# Substitutions in a nanobody against a DUF1127 protein

A lone phenylalanine, the only one in the target sequence, sits in a loop just beyond a run of charged helical residues. The site around it also takes in a second helical surface and an arginine-rich loop near the amino terminus. The target is a DUF1127 domain-containing protein from Methylocystaceae.

Target sequence: MLCTTRTPRRRVRQVSTLDAMTESLRGLRARQDCVTEDDLKREGFTSAELAAHGEEARARVRRLEHAQAH

Starting nanobody: QVQLVESGGGLVQAGGSLRLSCAASGRTDSISAMGWFRQAPGKEREIVGAIKWRAGVTYYADSVRGRVTISRDYAQNTVYLQMNSLKPEDTAVYYCAADRRRNYRIPDDPSEYDYWGQGTQVTVSS

The predicted pose of the binder on its target:
Amino acid sequence: MLCTTRTPRRRVRQVSTLDAMTESLRGLRARQDCVTEDDLKREGFTSAELAAHGEEARARVRRLEHAQAH
Amino acid sequence: QVQLVESGGGLVQAGGSLRLSCAASGRTDSISAMGWFRQAPGKEREIVGAIKWRAGVTYYADSVRGRVTISRDYAQNTVYLQMNSLKPEDTAVYYCAADRRRNYRIPDDPSEYDYWGQGTQVTVSS
Repeated sequence: MLCTTRTPRRRVRQVSTLDAMTESLRGLRARQDCVTEDDLKREGFTSAELAAHGEEARARVRRLEHAQAH
Repeated sequence: QVQLVESGGGLVQAGGSLRLSCAASGRTDSISAMGWFRQAPGKEREIVGAIKWRAGVTYYADSVRGRVTISRDYAQNTVYLQMNSLKPEDTAVYYCAADRRRNYRIPDDPSEYDYWGQGTQVTVSS
């Protein structure tokens, strides 16, 4: 039987594209009001990744910012 | 075309604290991430932590998590490594490194960094 204990149990350092985009956006938002697609491309996100995750990442940042204010 | 200079190393007793600085000069507008690495005698260079230059996202190696903080000063093009609760096993030469690639994931391998400082010695006595 293939033992699952050989597979690393941690997914530490694995950051989904959406999670990474959310963190990057949050960090940039702390220093500027408008974060453009070009700002996120400078961080290393592709146009396809921005199209796939950009709306949800921005929504997550809005929710996080509201939670922090309370 | 990026020059990095570390400072702040020295001798400290176990349990003590040190703050390392890394001043960047040259074409610093192209820096994507800055990392702190260390190399103990007879060991390979290993990451301590890193910071994405613009977004400020940080990463810390498990061996130092909770004991170090990386921060940056944009006006002086300087990154800091604050180390607390130092242990003798933290004794090493500490290097600052810079990466220019556009990778949203923080690079944790020395081969991913293009520019390196000369290093600063940190010695932790028991």

Every structure and outcome here was computed, and none was measured at the bench. Each trial was made from, and compared with, the best design so far, called the reference. Numbering is sequential along each chain, and residues belong to the binder unless assigned to the target.

The starting nanobody relied mainly on its second and third complementarity-determining loops, CDR2 and CDR3. In CDR2, Lys52 formed a salt bridge with target Glu43, while Ala55 and Val57 lay against a helix. In CDR3, Tyr104 rested on the target's phenylalanine, Phe45.

## Trial 1: valine 57 to alanine, tyrosine 104 to phenylalanine

This pair underperformed in silico and was set aside. Ala57 still touched target Glu23. Phe104 kept the tyrosine's packing against target Ala20 and Phe45 and its backbone hydrogen bond with target Glu43, but without a hydroxyl it could only lean on target Thr17, where there had been a hydrogen bond. Asp108 also lost its salt bridge to target Arg13. New packing against target Gly44 and Val12 apparently did not make up for these polar losses.

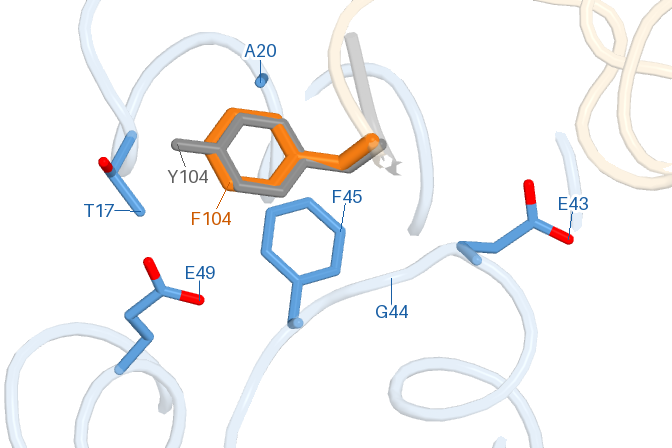
Tyrosine 104 to phenylalanine near target Thr17, Ala20 and Phe45, with the old side chain gray, the new one orange and target residues blue. Dashes in these pictures mark polar contacts in a single prediction; some don't hold up in repeat predictions, and the text doesn't count them.

## Trial 2: tyrosine 104 to proline, arginine 105 to threonine, isoleucine 106 to proline

These CDR3 substitutions were expected to enhance affinity, and all three entered the reference. Pro104 settled against target Gly44 and Phe45, giving up both of the tyrosine's hydrogen bonds. Thr105 only brushed target Val15 and Ala20, whereas the arginine had hydrogen-bonded to that valine's backbone. Pro106 grazed target Val12, replacing an isoleucine with no steady partner.

Elsewhere, Tyr59 and Asp108 lost their packing and salt bridge, respectively, with target Arg13. Tyr59 now lay against target Val12 and Val15, and Asp108 paired with target Arg11. The contacts alone do not explain the gain. Proline restricts the backbone, so the loop may have been held in a more suitable shape.

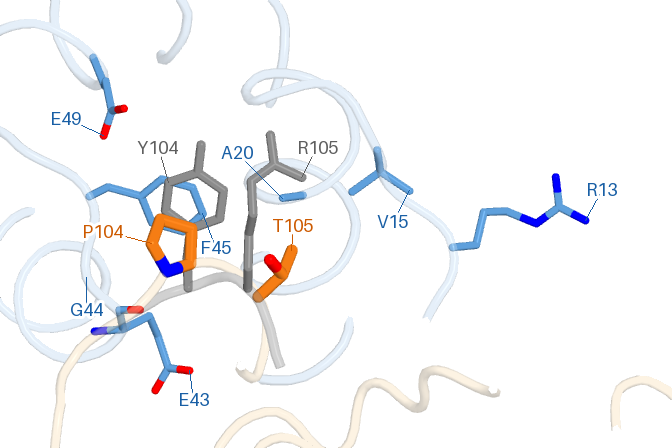
Tyrosine 104 to proline and arginine 105 to threonine, with target Val15, Ala20, Gly44 and Phe45.

## Trial 3: tyrosine 59 to phenylalanine, arginine 102 to tyrosine, proline 104 to phenylalanine

The variant fell far below the reference in silico and was dropped. It could not be placed reliably on the target, so its contacts are unknown. It had removed the hydroxyl from Tyr59 in CDR2 and put aromatic rings where Arg102 had met target Arg42 and Pro104 had met target Gly44 and Phe45. Losing the proline's constraint is one possible cause.

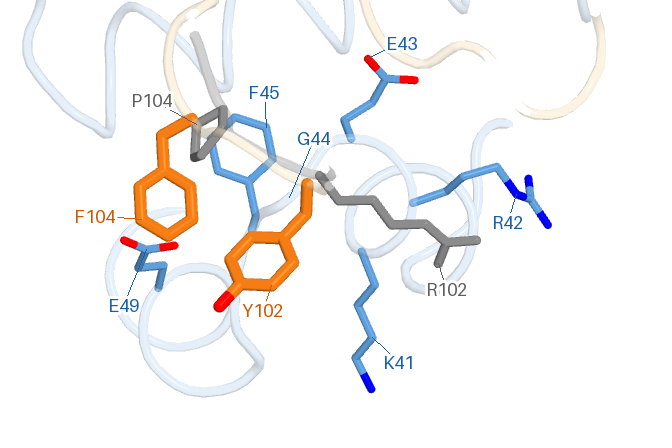
Proline 104 to phenylalanine and arginine 102 to tyrosine, laid onto the earlier pose beside target Arg42, Gly44 and Phe45.

## Trial 4: arginine 54 to glutamate, aspartate 108 to serine

Together these outperformed the reference in silico, and both were carried forward. Arg54 in CDR2 had formed salt bridges with target Asp39 and Glu43, but at the price of sitting near the positive charges of target Arg31 and Arg42. Glu54 kept the backbone hydrogen bond to target Arg31 and added a salt bridge to it, turning a likely repulsion into an attraction.

In CDR3, Ser108 gave up the aspartate's salt bridge to target Arg11, still packed against that residue, and gained a hydrogen bond to the backbone of target Val12. Either substitution, or both, could account for the improvement.

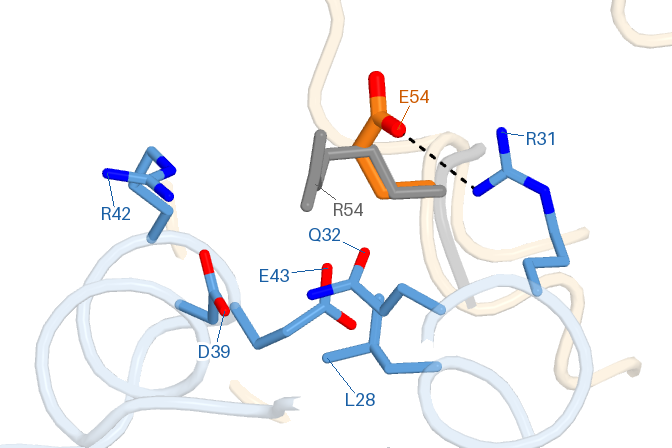
Arginine 54 to glutamate among target Arg31, Asp39, Arg42 and Glu43.

## Trial 5: alanine 55 to glycine, tyrosine 59 to tryptophan, arginine 102 to alanine, proline 104 to asparagine

A large reduction in affinity was predicted, and the reference stood. No dependable model of the complex emerged. Glycine removed the methyl group from a residue that had rested on target Ser24 and Leu28, and tryptophan enlarged the ring beside target Val12 and Val15. With two CDR3 residues also replaced, all three parts of the site could have been disturbed at once.

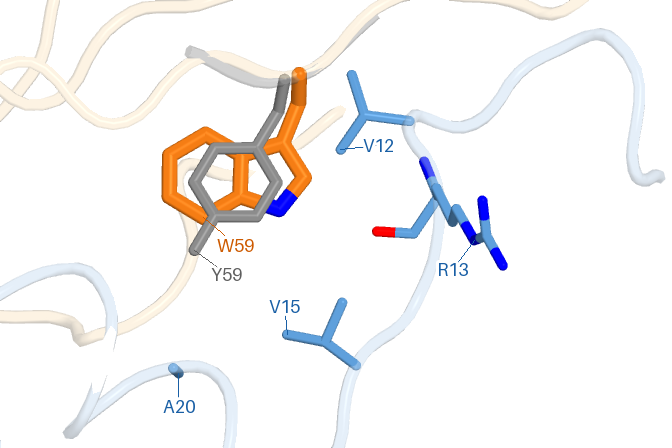
Tyrosine 59 to tryptophan, superimposed on the earlier pose near target Val12, Arg13 and Val15.

## Trial 6: methionine 34 to isoleucine, valine 57 to alanine

Predicted affinity was essentially unchanged, so the reference was retained. Position 34 in CDR1 had no steady contact with the target as either residue, and Ala57 packed against target Glu23 as valine had. This tolerance hints that the loss in trial 1 came from position 104, although the surrounding design had changed since then.

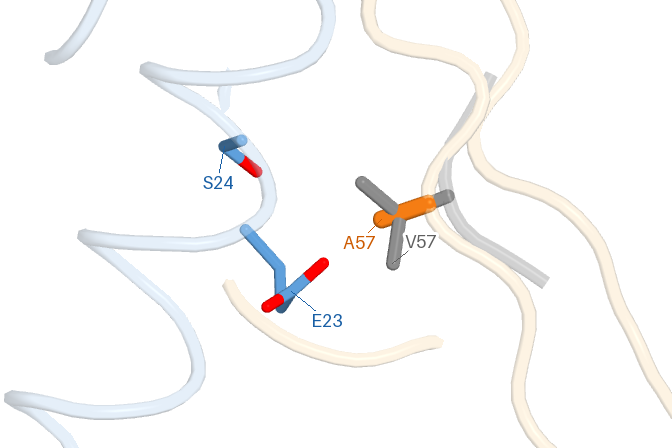
Valine 57 to alanine beside target Glu23 and Ser24.

## Trial 7: lysine 52 to tyrosine, arginine 102 to lysine, asparagine 103 to glycine, serine 108 to methionine

This set underperformed severely in silico and was discarded, with no trustworthy placement on the target. Lys52 had held target Glu43 through both a salt bridge and a hydrogen bond to its backbone, and tyrosine cannot supply that charge. Methionine likewise lacks the hydroxyl of Ser108, which had bonded to target Val12. These seem likelier causes than the changes at the lightly engaged positions 102 and 103, but none was tested alone.

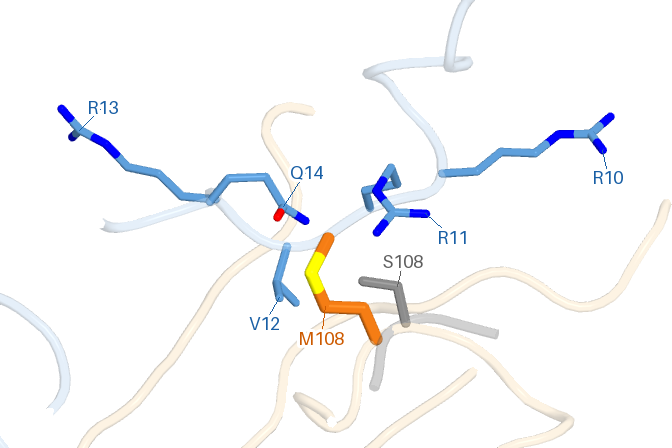
Serine 108 to methionine, overlaid on the earlier pose near target Arg11, Val12 and Arg13.

## Trial 8: alanine 55 to phenylalanine, tyrosine 59 to phenylalanine, arginine 102 to tyrosine, serine 108 to asparagine

These substitutions were expected to reduce affinity sharply, and none was kept. The modelled complex was too uncertain to read. Because the small Ala55 had already reached target Ser24 and Leu28, a phenyl ring may have been too bulky there, though the other three substitutions could also have contributed.

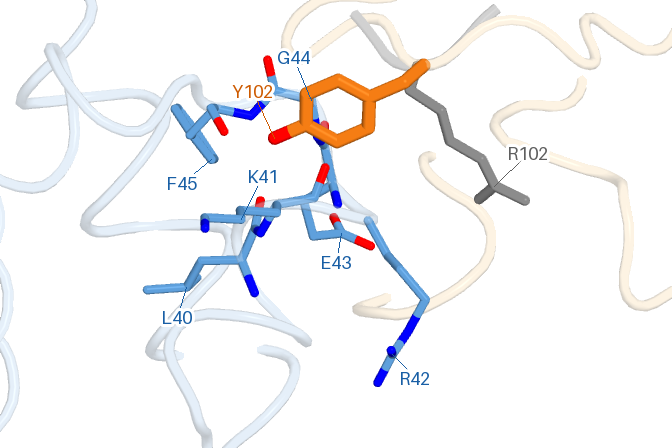
Arginine 102 to tyrosine, laid onto the earlier pose by target Arg42, Glu43 and Gly44.

## Trial 9: tyrosine 59 to asparagine, arginine 102 to histidine, proline 104 to threonine

The reference far outperformed this variant in silico and stayed in place. No reliable new contacts could be assigned. Asparagine offers much less nonpolar surface than Tyr59 had presented to target Val12 and Val15, and threonine lacks the ring that Pro104 had set against target Phe45. Poorer packing is therefore a plausible explanation.

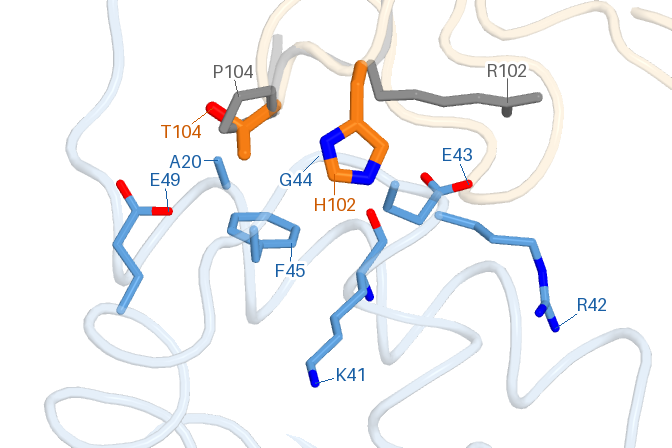
Arginine 102 to histidine and proline 104 to threonine, placed on the earlier pose near target Arg42, Gly44 and Phe45.

## Trial 10: valine 57 to threonine, tyrosine 59 to tryptophan, proline 106 to asparagine, serine 108 to leucine

Computed affinity dropped steeply, and the variant, which found no convincing position on the target, was not retained. Apart from Val57, every replaced residue had touched target Val12: Tyr59 by packing, Pro106 faintly and Ser108 through a hydrogen bond. Changing them together may have undone the fit around that loop.

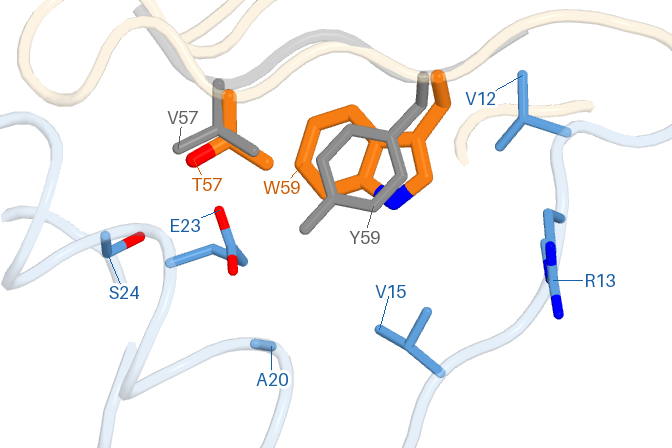
Tyrosine 59 to tryptophan and valine 57 to threonine, overlaid on the earlier pose with target Val12, Val15 and Glu23.

## Trial 11: glutamate 54 to arginine, valine 57 to leucine, proline 104 to tyrosine

This combination underperformed by a wide margin in silico and was rejected. The restored Arg54 exchanged the salt bridge to target Arg31 for one to target Asp39 and again approached the like charge of target Arg42. The restored Tyr104 packed against target Ala20 and Phe45 and regained its backbone bond with target Glu43, but not its original bond to target Thr17.

Leu57 reached target Ser24 as well as Glu23, while Tyr59 lost touch with target Val15. The added contacts did not rescue the design, which is consistent with Glu54 or Pro104 having contributed to the earlier gains.

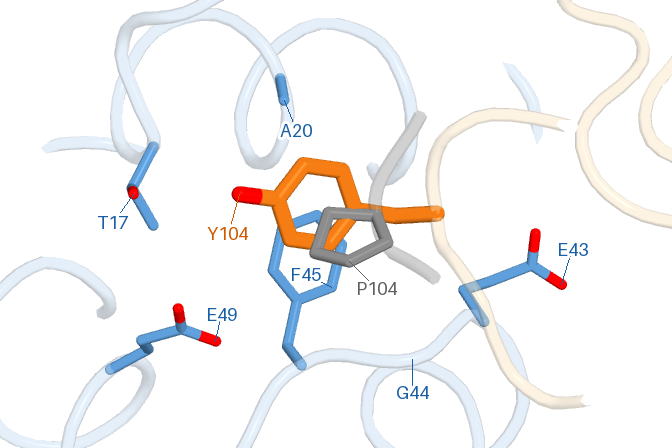
Proline 104 to tyrosine beside target Ala20, Glu43 and Phe45.

## Trial 12: lysine 52 to glycine, proline 104 to glycine, proline 106 to tyrosine, serine 108 to proline

Much weaker binding was predicted, leaving the reference as it was. The variant's contacts could not be established. It lacked the lysine that had paired with target Glu43 and the serine that had bonded to target Val12. Removing two prolines and introducing another probably also changed the shape of CDR3.

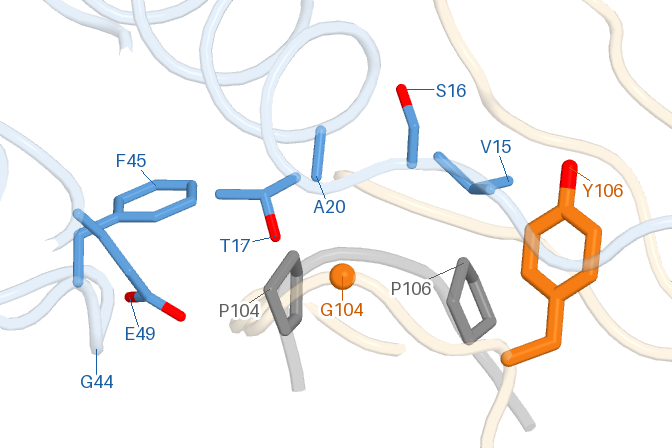
Proline 104 to glycine and proline 106 to tyrosine, with target Val15, Ala20, Gly44 and Phe45.

## Trial 13: valine 57 to alanine, asparagine 103 to glutamate, proline 104 to valine, serine 108 to glycine

The variant did far worse in silico and was abandoned without a credible bound arrangement. Ala57 had been tolerated in trial 6, which points toward the CDR3 substitutions. Glutamate put a negative charge where Asn103 had skimmed target Glu43, while the other two removed the proline beside target Phe45 and the serine beside target Val12.

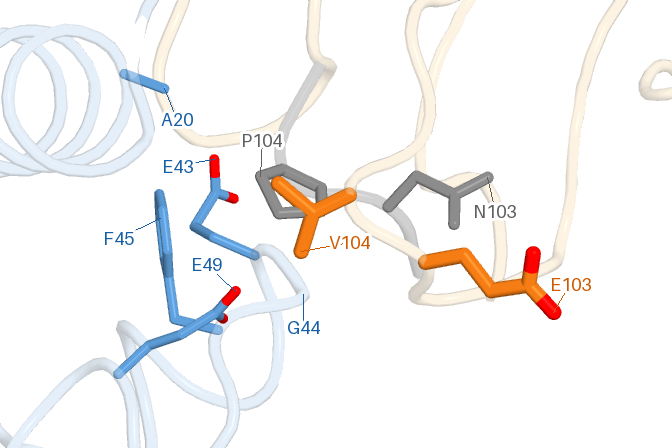
Proline 104 to valine and asparagine 103 to glutamate, laid onto the earlier pose near target Glu43, Gly44 and Phe45.

## Trial 14: alanine 55 to asparagine, arginine 102 to tyrosine, asparagine 103 to threonine

These three were expected to reduce affinity greatly and were not adopted. The prediction left the binder's position unresolved. Asparagine may have been too large or polar beside target Leu28. However, Tyr102, replacing a light contact along target Arg42 to Gly44, had also appeared in the heavy losses of trials 3 and 8, so the cause remained open.

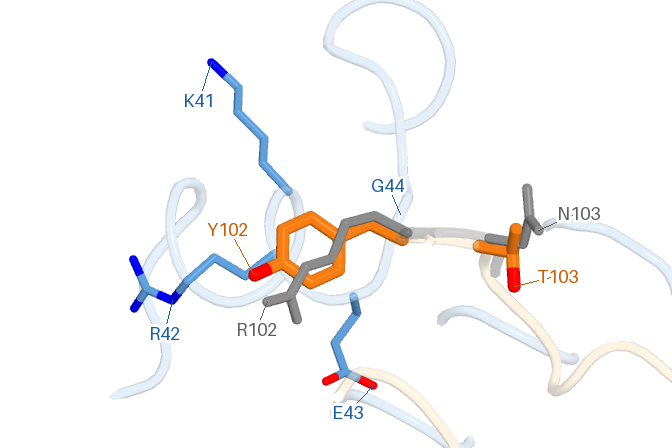
Arginine 102 to tyrosine and asparagine 103 to threonine, superimposed on the earlier pose by target Arg42, Glu43 and Gly44.

## Trial 15: alanine 55 to tyrosine, valine 57 to asparagine, tyrosine 59 to phenylalanine, asparagine 103 to glycine

In silico, this design trailed the reference badly and went no further. With no reliable complex, only the old contacts offer clues. Ala55 and Val57 had presented compact nonpolar side chains to target Glu23, Ser24 and Leu28, and a bulky ring and a polar amide may have fitted that helix poorly.

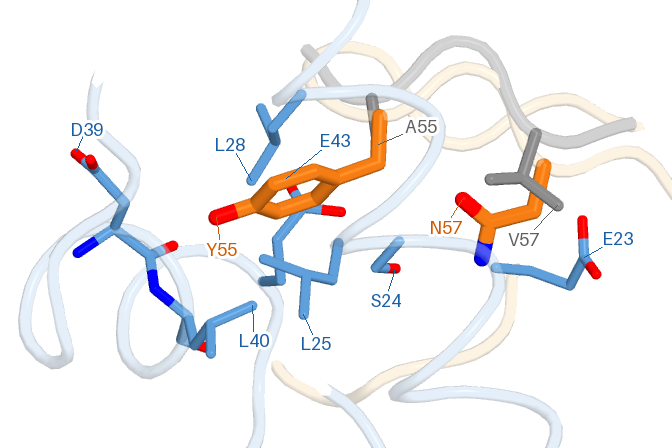
Alanine 55 to tyrosine and valine 57 to asparagine, placed on the earlier pose against target Glu23, Ser24 and Leu28.

## Trial 16: lysine 52 to asparagine, tyrosine 59 to isoleucine, serine 108 to glutamate

A steep loss of affinity was expected, and the reference held. Glutamate might seem suited to the neighborhood of target Arg11, but no dependable structure emerged to show such a pairing. Meanwhile, the variant had lost both the positive charge facing target Glu43 and the aromatic ring against target Val12 and Val15, either of which could have mattered.

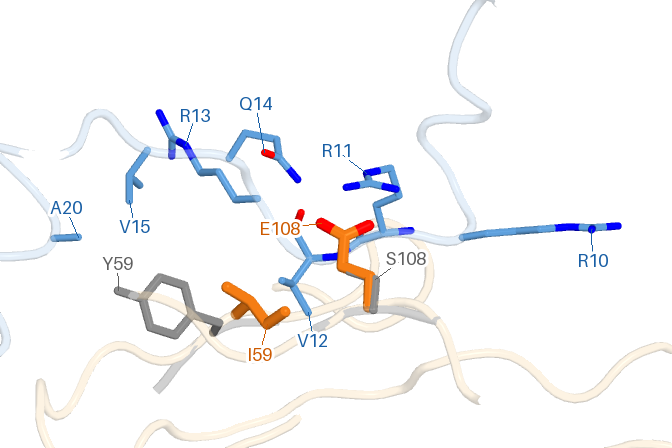
Tyrosine 59 to isoleucine and serine 108 to glutamate, overlaid on the earlier pose near target Arg11, Val12 and Val15.

## Trial 17: arginine 102 to lysine, proline 104 to serine

The pair underperformed in silico and was left behind. Lys102 packed against target Arg42, which the arginine had only grazed. Ser104 kept the proline's contact with target Phe45 but lost the one with target Gly44. Reduced packing and a freer backbone at position 104 could explain the decline, although an effect of the lysine cannot be excluded.

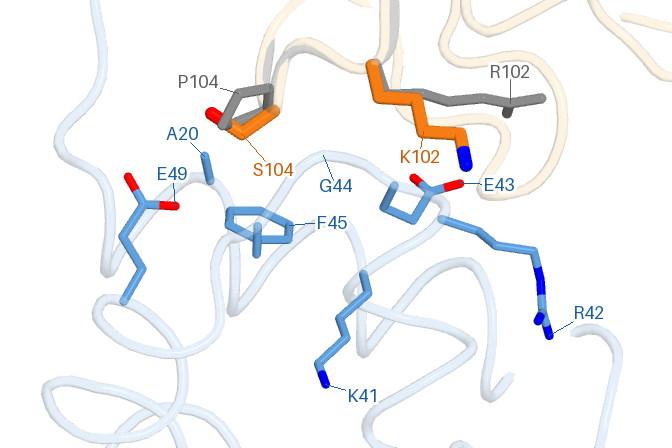
Proline 104 to serine and arginine 102 to lysine, with target Arg42, Gly44 and Phe45.

## Trial 18: methionine 34 to isoleucine, aspartate 99 to glutamine, arginine 102 to proline, asparagine 103 to glutamine

This set was expected to enhance affinity, and all four substitutions joined the reference. Pro102 packed against target Arg42 and Gly44, where the arginine had made only glancing contact. It also removed a positive charge near that target arginine and may have stiffened CDR3 further. Gln103 touched target Glu43 and Gly44 as lightly as asparagine had, and positions 34 and 99 had no steady target contact before or after. Pro102 made the most visible difference, but the others may have acted through loop shape.

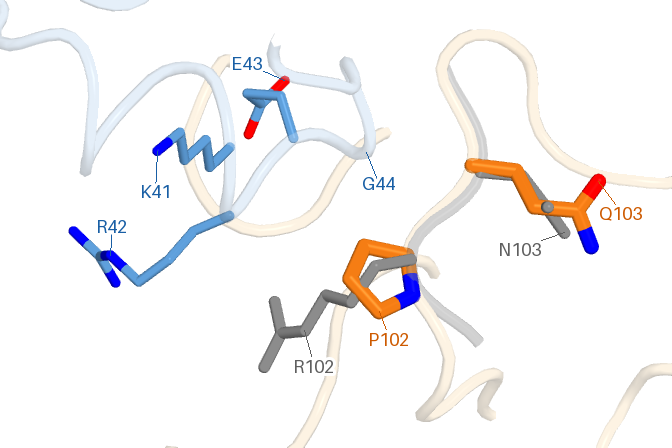
Arginine 102 to proline and asparagine 103 to glutamine beside target Arg42, Glu43 and Gly44.

## The resulting design

The design from trial 18 was the best overall, combining the substitutions of trials 2, 4 and 18. It far outperformed the starting nanobody in silico, and its interface was predicted with confidence.

Final nanobody: QVQLVESGGGLVQAGGSLRLSCAASGRTDSISAIGWFRQAPGKEREIVGAIKWEAGVTYYADSVRGRVTISRDYAQNTVYLQMNSLKPEDTAVYYCAAQRRPQPTPPSDPSEYDYWGQGTQVTVSS

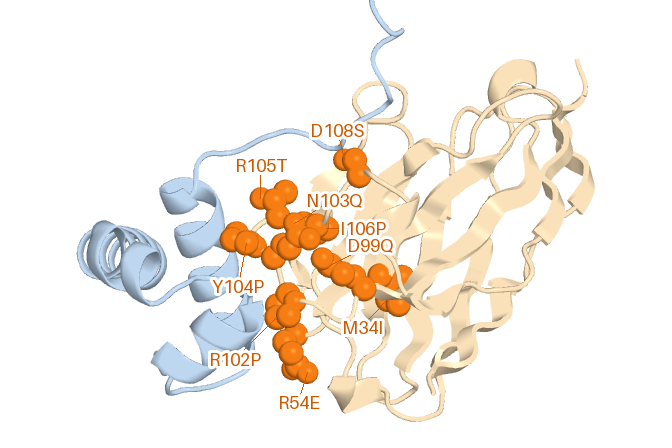
The whole final complex, with the target pale blue, the binder pale orange and side chains that differ from the start as orange spheres.

## What this target wants from a binder

Around target Arg42 to Phe45, the predictions favored a positive charge and compact, rigid packing. Lys52 paired with target Glu43, while Pro102 and Pro104 lay against the neighboring residues. On the helix bearing target Glu23, Ser24 and Leu28, they favored small nonpolar side chains: alanine at position 55, and valine or alanine at 57. Near target Arg31, Tyr74 provided packing, and designs with glutamate at 54 fared better than those with arginine, although its salt bridge was not among the final model's contacts.

Along the arginine-rich loop, the predictions favored Tyr59 against target Val12 and Val15, and a small hydrogen-bonding serine at 108. The unchanged framework also took part. Binder Glu44 and Glu46 formed salt bridges with target Arg9 and Arg10, respectively, Ile47 packed along target Arg10 to Val12, and Tyr60 made a backbone hydrogen bond with target Arg13.

The predictions disfavored every design that replaced Lys52, Ala55, Tyr59 or Pro104, or put an aromatic ring at 102. Because those substitutions always came with others, they mark choices to treat cautiously, and their individual costs remain unknown.